Mutating an antibody Fv against the acyl-CoA thioester hydrolase YciA

The antibody covered a patch of bacterial YciA made up of a proline-containing loop near the N terminus, several strands and part of a helix. On this surface, aliphatic and aromatic side chains lay among glutamines and charged groups.

Target sequence: MNEFEQEDPIPQGDLALQITALPRETNGFGDIYGGWLVAQMDLAGTAMASRIAGGRVATVAIDRMAFLVPVAVGAQLSFYTQTVAVGRSSVRLLVEVWSDDPLTSEWRKVTEAVFVFVAIDASGRTRPLATRA

Starting Fv: VH: QVQLQQSDAELVKPGASVKISCKASGYNFKGGFMHWVKQKPEQGLEWIGYILPGNDKTKYNEKFKGKATLTADKSSSTAYMQLNSLTSEDSAVYFCKMQNNIYWGQGTTLTVSS VL: DIVMTQSQKFMSTSLGNRVSVTCKASQNIWLSLAWFQQKPGQSPKTLIYSASIRHSGVPDRFTGSGSGTDFTLTINNVQSEDLAEYFCQQYASFTLTFGGGTKLEIK

A model of the two together, with the target as the first chain:
Amino acid sequence: MNEFEQEDPIPQGDLALQITALPRETNGFGDIYGGWLVAQMDLAGTAMASRIAGGRVATVAIDRMAFLVPVAVGAQLSFYTQTVAVGRSSVRLLVEVWSDDPLTSEWRKVTEAVFVFVAIDASGRTRPLATRA
Amino acid sequence: QVQLQQSDAELVKPGASVKISCKASGYNFKGGFMHWVKQKPEQGLEWIGYILPGNDKTKYNEKFKGKATLTADKSSSTAYMQLNSLTSEDSAVYFCKMQNNIYWGQGTTLTVSS
Amino acid sequence: DIVMTQSQKFMSTSLGNRVSVTCKASQNIWLSLAWFQQKPGQSPKTLIYSASIRHSGVPDRFTGSGSGTDFTLTINNVQSEDLAEYFCQQYASFTLTFGGGTKLEIK
């Protein structure tokens, strides 16, 4: 196989957020909840999308999320956002999460998804990206 | 606050090597791409390459392969660029730059005097 | 490589005027465009990233616009401290490329 996608990739996009996975975010088995990780990804994407839109945005879709590797408690997580499409009112961001495991020092991607945000006005109605308050 | 502090200006002879440092603070060093950029007087900016300290992955502009070597010391949060076999064409200001778009070091002037 | 073109190498204006610096990419880069200001003897200073987002501490008179291949940095109410060279940079690829620069002068 000449092009093997299993090579160690690099993160795609710009570093948007770094946080530490805390014990309170674990499930009953001591693993970090996937839902908490999704919430952090949404926060990272929202921060970028809201700056692009110049105001409020809403998350309207999350495409094809995969949890590739469990996140250890105490792991330092890096979140990367890349603009992959821009519509009239929408921004599609690839959000990748990479982990620095505190016990193994392994550095690897733990999840990715495409988040879709739409710009909204003060009343919550969809607006074009070119509109600013 | 992200800060990038580069080493002092260097005056070196042709044929020598030099190692320029870039000390980073204000973020988790492993997760930030560190780029290096060359600017000759009265000329534009030229990308040299990057290193990702988390896995030491590097990529070089083909023009600088063999000229530049990028490394990172994670314990000191410091990136390094070594330039070899120096000539007058290597005289320039060199910048480190974190991320693809935002943070610049203050620059390190390299003068190669024959 | 993605080629970034700033077609005007020099621009002349008067204090208080509005000036626009243009930058064109050889292929679609969506919003992955930054603008820098560089004064003589200084390092570049980031003004705008993601085509339109002002970096912290950058005055409101600097605005960025555009997407895809055509981008503009607009400087309103030009001040004496704005006399500098302005560069665009794409980061859609990790092989970063820069525009040739536009020097802003007061006539």
């Amino acid at each position: 196989m000449n092009e093997f996608e299993q090579e160690d990739p690099i993160p795609q996009g710009d570093l948007a957020l770094q946080i530490t996975a805390l014990p309170r975010e674990t499930n009953g088995f001591g693993d970090i909840y996937g839902g908490w990780l999704v919430a952090q990804m949404d926060l990272a994407g929202t921060a970028m999308a809201s700056r692009i839109a110049g105001g409020r945005v809403a998350t309207v879709a999350i495409d094809r999320m995969a949890f590739l590797v469990p996140v250890a408690v105490g792991a330092q997580l890096s979140f990367y956002t890349q603009t992959v499409a821009v519509g009239r009112s929408s921004v599609r961001l690839l959000v990748e999460v990479w982990s620095d495991d505190p016990l193994t020092s392994e550095w690897r991607k733990v999840t990715e998804a495409v988040f879709v945000f739409v710009a909204i006005d003060a009343s919550g109605r969809t607006r074009p990206l070119a509109t600013r308050a | 606050q992200v800060q990038l502090q580069q080493s002092d200006a260097e005056l070196v002879k042709p044929g020598a090597s030099v190692k320029i440092s870039c000390k980073a603070s204000g973020y988790n060093f492993k997760g930030g791409f560190m780029h290096w950029v060359k600017q000759k007087p009265e000329q534009g900016l030229e990308w040299i390459g990057y290193i990702l300290p988390g896995n030491d992955k590097t990529k070089y502009n083909e023009k600088f392969k063999g000229k530049a070597t990028l490394t990172a010391d994670k314990s000191s949060s410091t990136a390094y660029m070594q330039l070899n076999s120096l000539t007058s064409e290597d005289s320039a200001v060199y910048f480190c730059k974190m991320q693809n778009n935002i943070y610049w070091g203050q620059g390190t002037t390299l003068t190669v005097s024959s | 490589d993605i080629v970034m073109t700033q077609s005007q190498k020099f621009m002349s204006t008067s204090l208080g005027n509005r000036v626009s610096v243009t930058c064109k990419a050889s292929q679609n880069i969506w919003l992955s465009l930054a603008w820098f200001q560089q004064k003589p003897g200084q390092s570049p200073k980031t003004l705008i990233y993601s085509a339109s987002i002002r970096h912290s501490g950058v005055p409101d008179r600097f605005t960025g616009s555009g997407s895809g291949t055509d981008f503009t940095l607009t400087i309103n109410n030009v001040q004496s401290e704005d006399l500098a060279e302005y560069f665009c940079q794409q980061y859609a690829s990790f092989t970063l490329t820069f525009g040739g620069g536009t020097k802003l002068e007061i006539k």

All structures and outcomes here were computed, so each verdict reflects how a predicted interface scored and not a measured affinity. Numbering is sequential along each chain. Antibody residues are marked heavy or light, and all others belong to the target.

At the start, CDR-H1 lay against the strands, reaching Gln18, Gln76, Tyr80, Asp100 and Trp107. CDR-H2 spanned Trp107 and the loop residues Ile10 and Pro11, while CDR-H3 met Leu15. The light chain covered Ile10, Asp14, the helix at Arg51 and Ile52, and the strand from Thr83 to Val86. Each design was compared with its parent, the best sequence up to that point.

1. Heavy Tyr27His, in CDR-H1, was predicted to be very harmful. The tyrosine had only grazed Gln18, yet with histidine the antibody could not be placed reliably on the target. So slight a contact does not explain the loss; perhaps the tyrosine supported the shape of its own loop.

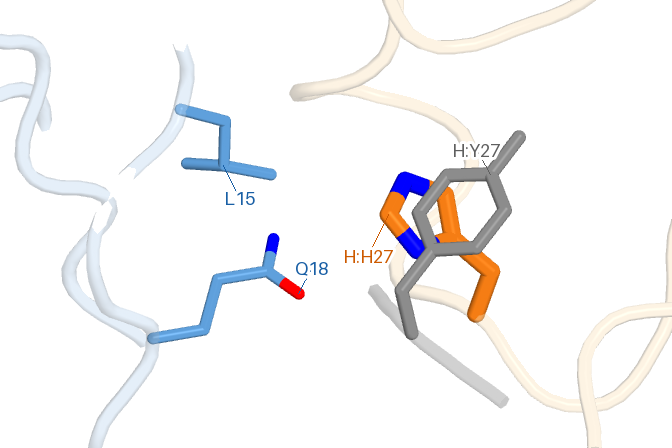
Heavy Tyr27His, with the old side chain in gray, the new one in orange, and target Leu15 and Gln18 in blue. Here and below, any dashes link polar atoms that lie close in one sampled model; only those that persist from model to model count as bonds in the text.

2. With heavy Gly32Tyr, also in CDR-H1, computed binding went down sharply. The glycine had been just within reach of Leu15, and the mutant gave no trustworthy model of the complex. There was probably too little room for a large side chain.

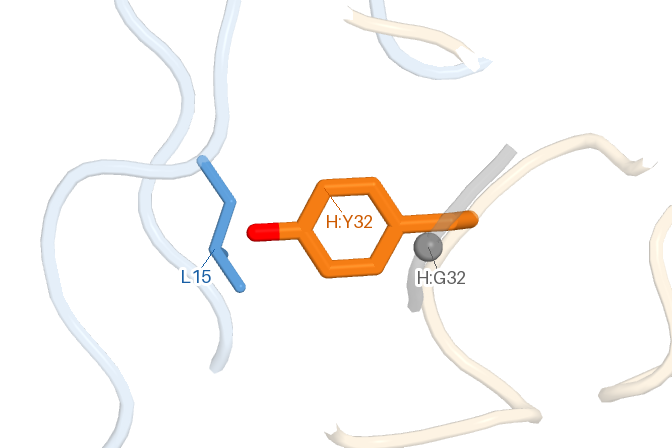
Heavy Gly32Tyr beside target Leu15.

3. Heavy Asn28Tyr, in the same loop, outperformed the parent in silico. The backbone hydrogen bond to Gln18 survived. The asparagine's hydrogen bond to Gln76 was lost, but the ring lay against both glutamines, and light Phe94 picked up a contact with Gln12. Broader packing apparently outweighed the lost bond, and this design became the parent.

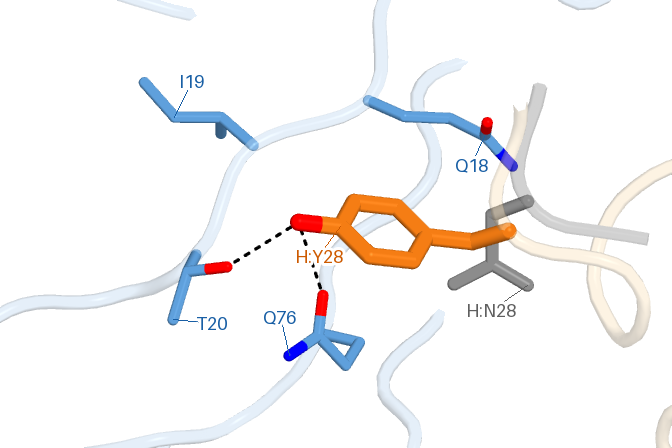
Heavy Asn28Tyr with target Gln18, Ile19, Thr20 and Gln76.

4. Heavy Gln99Leu, in CDR-H3, left the antibody far less likely to bind, by the model. The glutamine had rested against Leu15, and in the starting design had also hydrogen-bonded to its backbone. With leucine, no dependable binding arrangement emerged. The site may need an amide able to pair with the target's main chain.

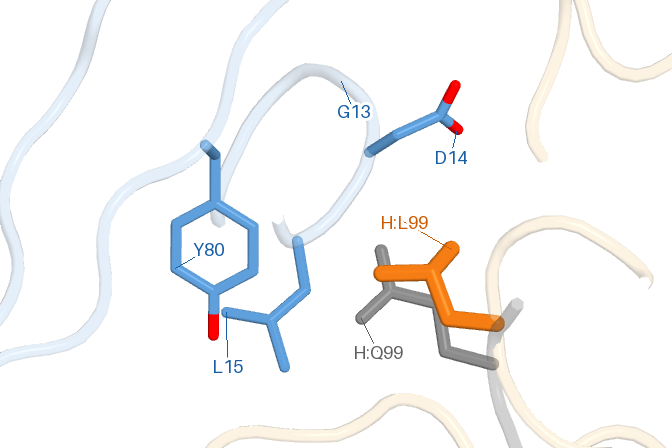
Heavy Gln99Leu among target Gly13, Asp14, Leu15 and Tyr80.

5. Heavy Lys30Tyr, in CDR-H1, was greatly inferior by the score. The lysine had formed a salt bridge with Asp100, which a neutral tyrosine cannot do, and the mutant's position on the target was uncertain. Loss of the charge pair was the likeliest cause.

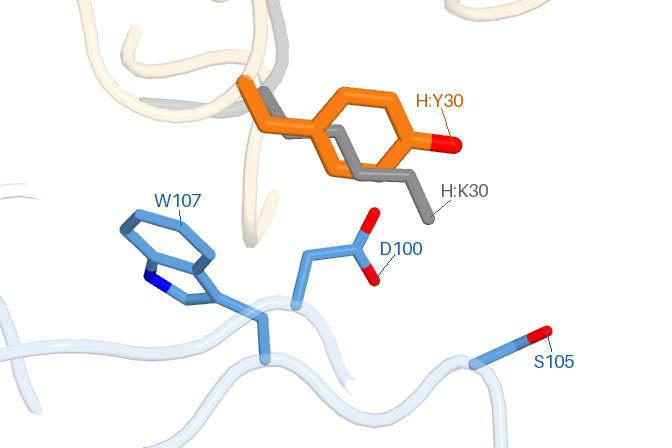
Heavy Lys30Tyr near target Asp100, Ser105 and Trp107.

6. Heavy Asn55Ile, in CDR-H2, underperformed badly in silico. Both side chains touched Trp107, but only asparagine hydrogen-bonded to the backbone of Pro9. A branched hydrocarbon seemed a poor substitute for that polar link to the target's loop.

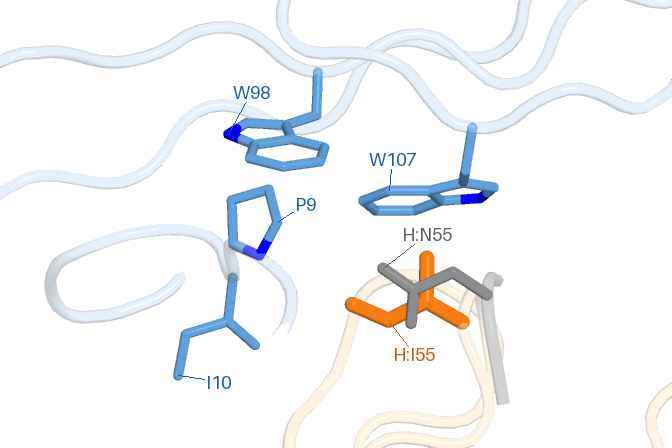
Heavy Asn55Ile with target Pro9, Ile10, Trp98 and Trp107.

7. With heavy Leu52Phe, also in CDR-H2, computed binding went up. Leucine had contacted Ile10, Pro11 and Trp107, and phenylalanine kept the last two. Heavy Tyr50 now reached Ile10 and light Trp30 reached Val84, while heavy Asn55 came away from Trp107. An aromatic face plausibly suited the proline and tryptophan rings better. The mutation was carried forward alongside heavy Tyr28.

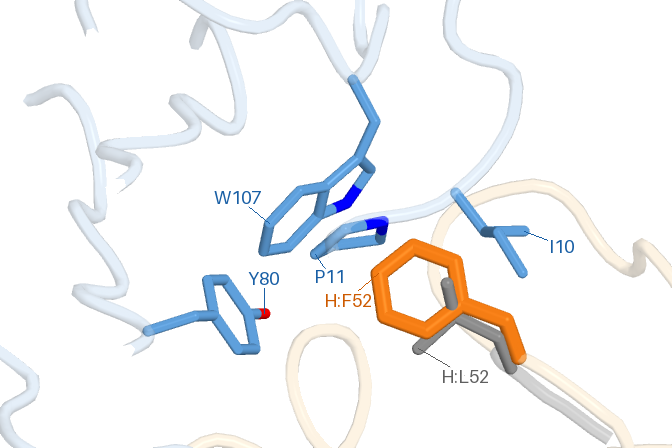
Heavy Leu52Phe among target Ile10, Pro11, Tyr80 and Trp107.

8. Heavy Gly32Leu was predicted to be strongly harmful. Leucine made fuller contact with Leu15 than glycine had, but heavy Gln99 lost its packing against Asp14 and Leu15, and heavy Tyr28 lost its backbone hydrogen bond to Gln18. New packing elsewhere, on Pro9, Ile10 and Gln18, did not compensate. As with tyrosine here, added bulk probably displaced the neighbours.

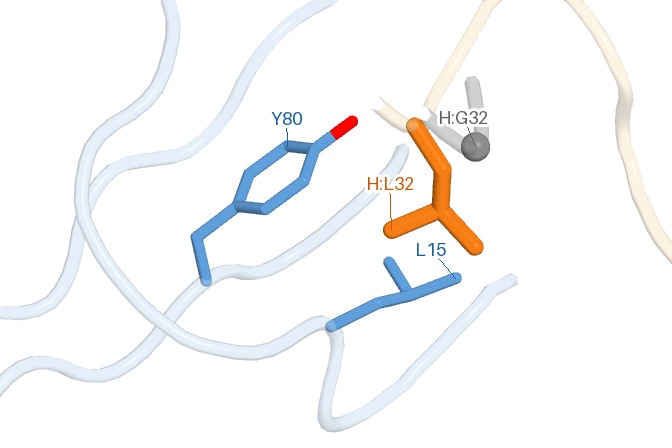
Heavy Gly32Leu beside target Leu15 and Tyr80.

9. By the score, heavy Tyr27Asp was far inferior to the parent. Aspartate, like tyrosine, only brushed Gln18. Next door, however, heavy Tyr28 gained contact with Leu15 while losing Gln76 and its hydrogen bonds to Gln18 and Asp100. Together with the histidine result, this suggested that heavy Tyr27 held CDR-H1 in position.

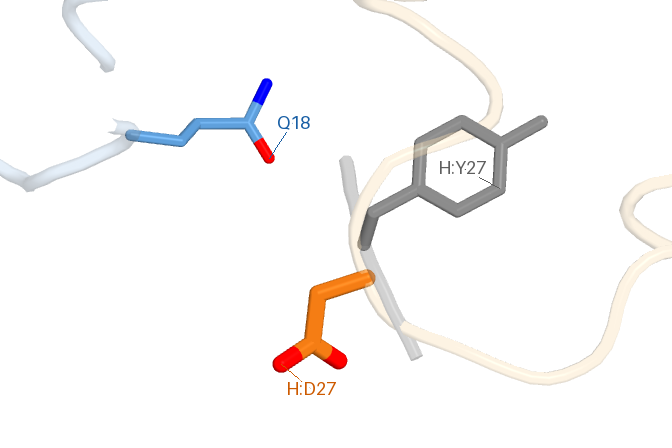
Heavy Tyr27Asp near target Gln18.

10. Heavy Gly54Ser, in CDR-H2, sent computed binding steeply down. Serine pressed against Trp107, which glycine had scarcely reached, and heavy Phe52 gained Ile10. Over in CDR-H3, heavy Gln99 lost contact with Asp14 and a hydrogen bond to the Gly13 backbone. The loop may have relied on a conformation that glycine adopts easily, though the contacts hardly explain so large a drop.

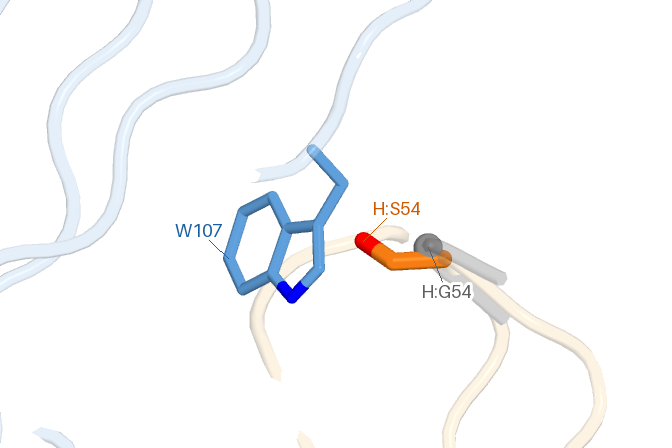
Heavy Gly54Ser next to target Trp107.

11. Heavy Phe52Val underperformed the parent in silico. Valine touched Ile10 and Trp107, and heavy Asn55 returned to Trp107, but the phenylalanine's contact with Pro11 was gone. This fitted the idea that a ring spanned Pro11 and Trp107 better than either aliphatic side chain.

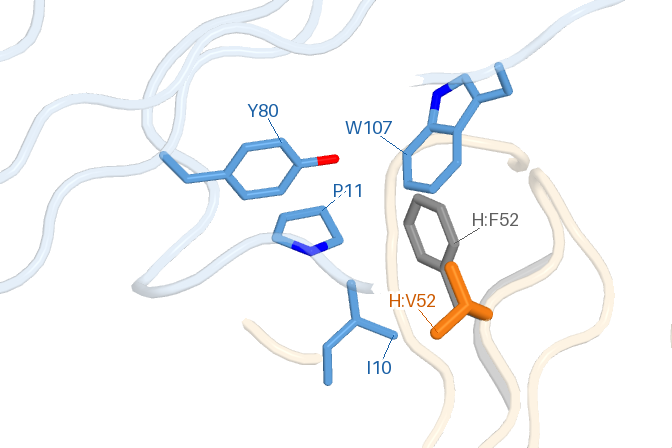
Heavy Phe52Val with target Ile10, Pro11, Tyr80 and Trp107.

12. The design with heavy Gly54Met was less likely to bind, by the model. Methionine added packing against Asp100 and Trp107, and heavy Phe52 gained Ile10. In exchange, heavy Gln99 lost its Gly13 hydrogen bond and Leu15 contact, and light Phe94 left Gln12. Both replacements for this glycine thus seemed to disturb distant contacts, with methionine's extra packing perhaps softening the cost.

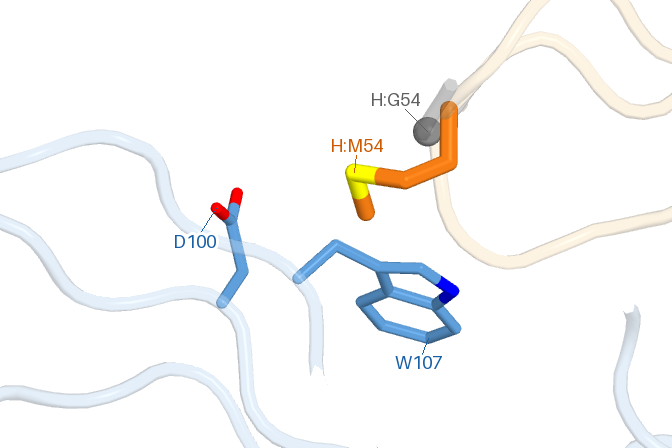
Heavy Gly54Met beside target Asp100 and Trp107.

13. Heavy Lys30Phe was predicted to be severely harmful. The ring kept the lysine's contact with Trp107 but neither touched Asp100 nor paired with its charge. Heavy Gln99 also lost Asp14, while heavy Phe52 gained Ile10. Two aromatic replacements had now fared poorly, pointing to the salt bridge as the lysine's main contribution.

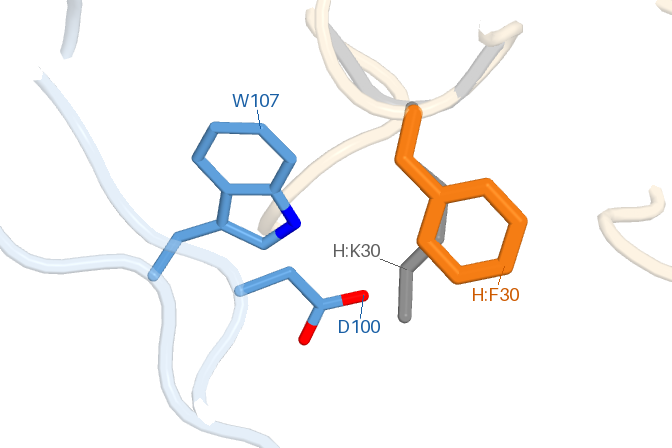
Heavy Lys30Phe with target Asp100 and Trp107.

14. With heavy Gly31Val, in CDR-H1, computed binding went down a long way. The backbone hydrogen bond to Tyr80 persisted, and valine added contact with Trp107. Heavy Tyr28, though, traded its backbone hydrogen bond to Gln18 for simple packing and no longer lay against Gln76 or Asp100. Accommodating valine probably shifted the loop.

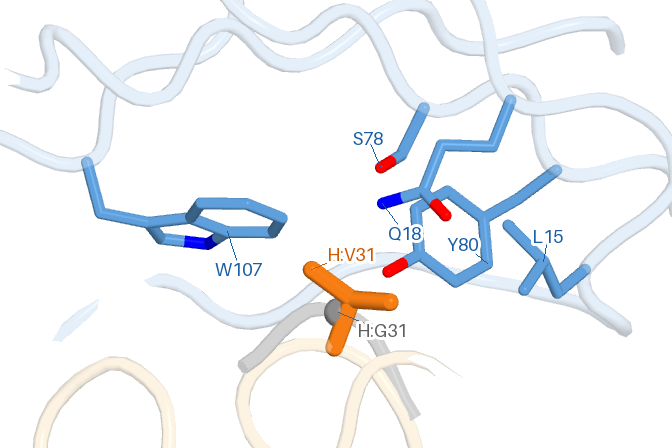
Heavy Gly31Val among target Leu15, Gln18, Ser78, Tyr80 and Trp107.

15. Light Phe94His, in CDR-L3, was predicted to be helpful. Phenylalanine had lain along Ile10, Pro11 and Gln12; histidine instead hydrogen-bonded to the Pro11 backbone. The backbone of light Ala92 gained a hydrogen bond to Gln82, and heavy Gln99 switched its bond from the backbone of Gly13 to that of Leu15, leaving Asp14. A smaller, polar ring apparently suited the target loop's exposed main chain. This design became the parent.

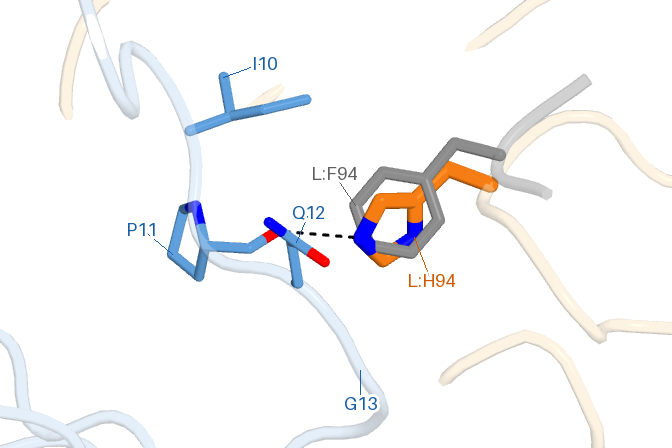
Light Phe94His alongside target Ile10, Pro11, Gln12 and Gly13.

16. Heavy Tyr28Thr was inferior by the score. In this parent, the tyrosine lay against Gln76, Asp100 and Trp107 and hydrogen-bonded to Asp100. Threonine retained only the backbone bond to Gln18. Like the original asparagine, it was presumably too short to cover the whole patch.

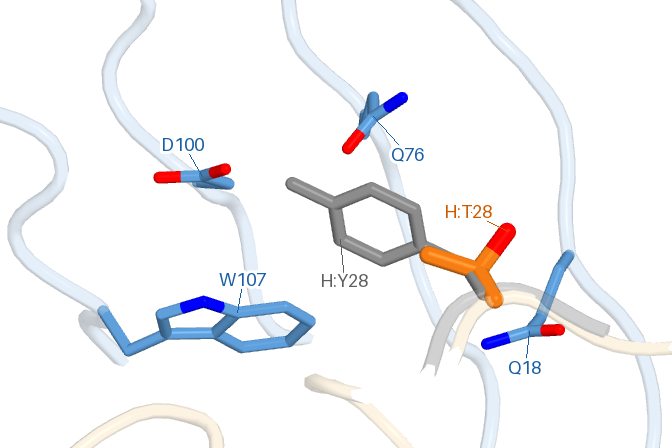
Heavy Tyr28Thr with target Gln18, Gln76, Asp100 and Trp107.

The best overall was design 15, which combined heavy Asn28Tyr, heavy Leu52Phe and light Phe94His. It far outperformed the starting Fv in silico, and its interface was predicted with confidence.

Final Fv: VH: QVQLQQSDAELVKPGASVKISCKASGYYFKGGFMHWVKQKPEQGLEWIGYIFPGNDKTKYNEKFKGKATLTADKSSSTAYMQLNSLTSEDSAVYFCKMQNNIYWGQGTTLTVSS VL: DIVMTQSQKFMSTSLGNRVSVTCKASQNIWLSLAWFQQKPGQSPKTLIYSASIRHSGVPDRFTGSGSGTDFTLTINNVQSEDLAEYFCQQYASHTLTFGGGTKLEIK

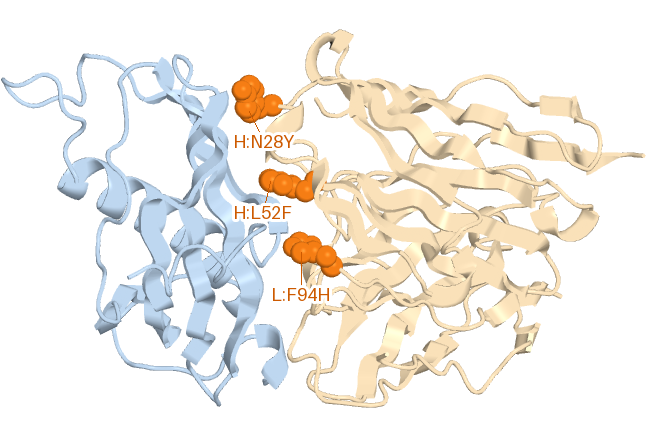
The whole final complex, with the target in pale blue, the antibody in pale orange and the side chains changed from the start as orange spheres.

Against this surface, the predictions favored aromatic rings at two places: tyrosine at heavy 28, reaching Gln76, Asp100 and Trp107, and phenylalanine at heavy 52, against Ile10, Pro11 and Trp107. They favored a positive lysine at heavy 30 opposite Asp100. Where the target offered its backbone, at Pro9, Pro11 and Leu15, they preferred hydrogen-bonding side chains, namely heavy Asn55, light His94 and heavy Gln99. The final model also had heavy Phe33, Tyr50 and Lys57 around Ile10, heavy Asn100 and light Tyr91 at Asp14, and light Trp30, Leu31, Tyr49 and Ile53 over the helix and neighbouring strand, although none of these was varied.

The predictions disfavored replacing heavy Tyr27 or the glycines at heavy 31, 32 and 54, little as these packed against the target. They also went against shortening the side chains at heavy 28 and 52, and against trading the salt bridge or the amides at heavy 55 and 99 for hydrophobic bulk. At the glycines especially, extra local packing came with lost hydrogen bonds elsewhere and weaker predicted binding.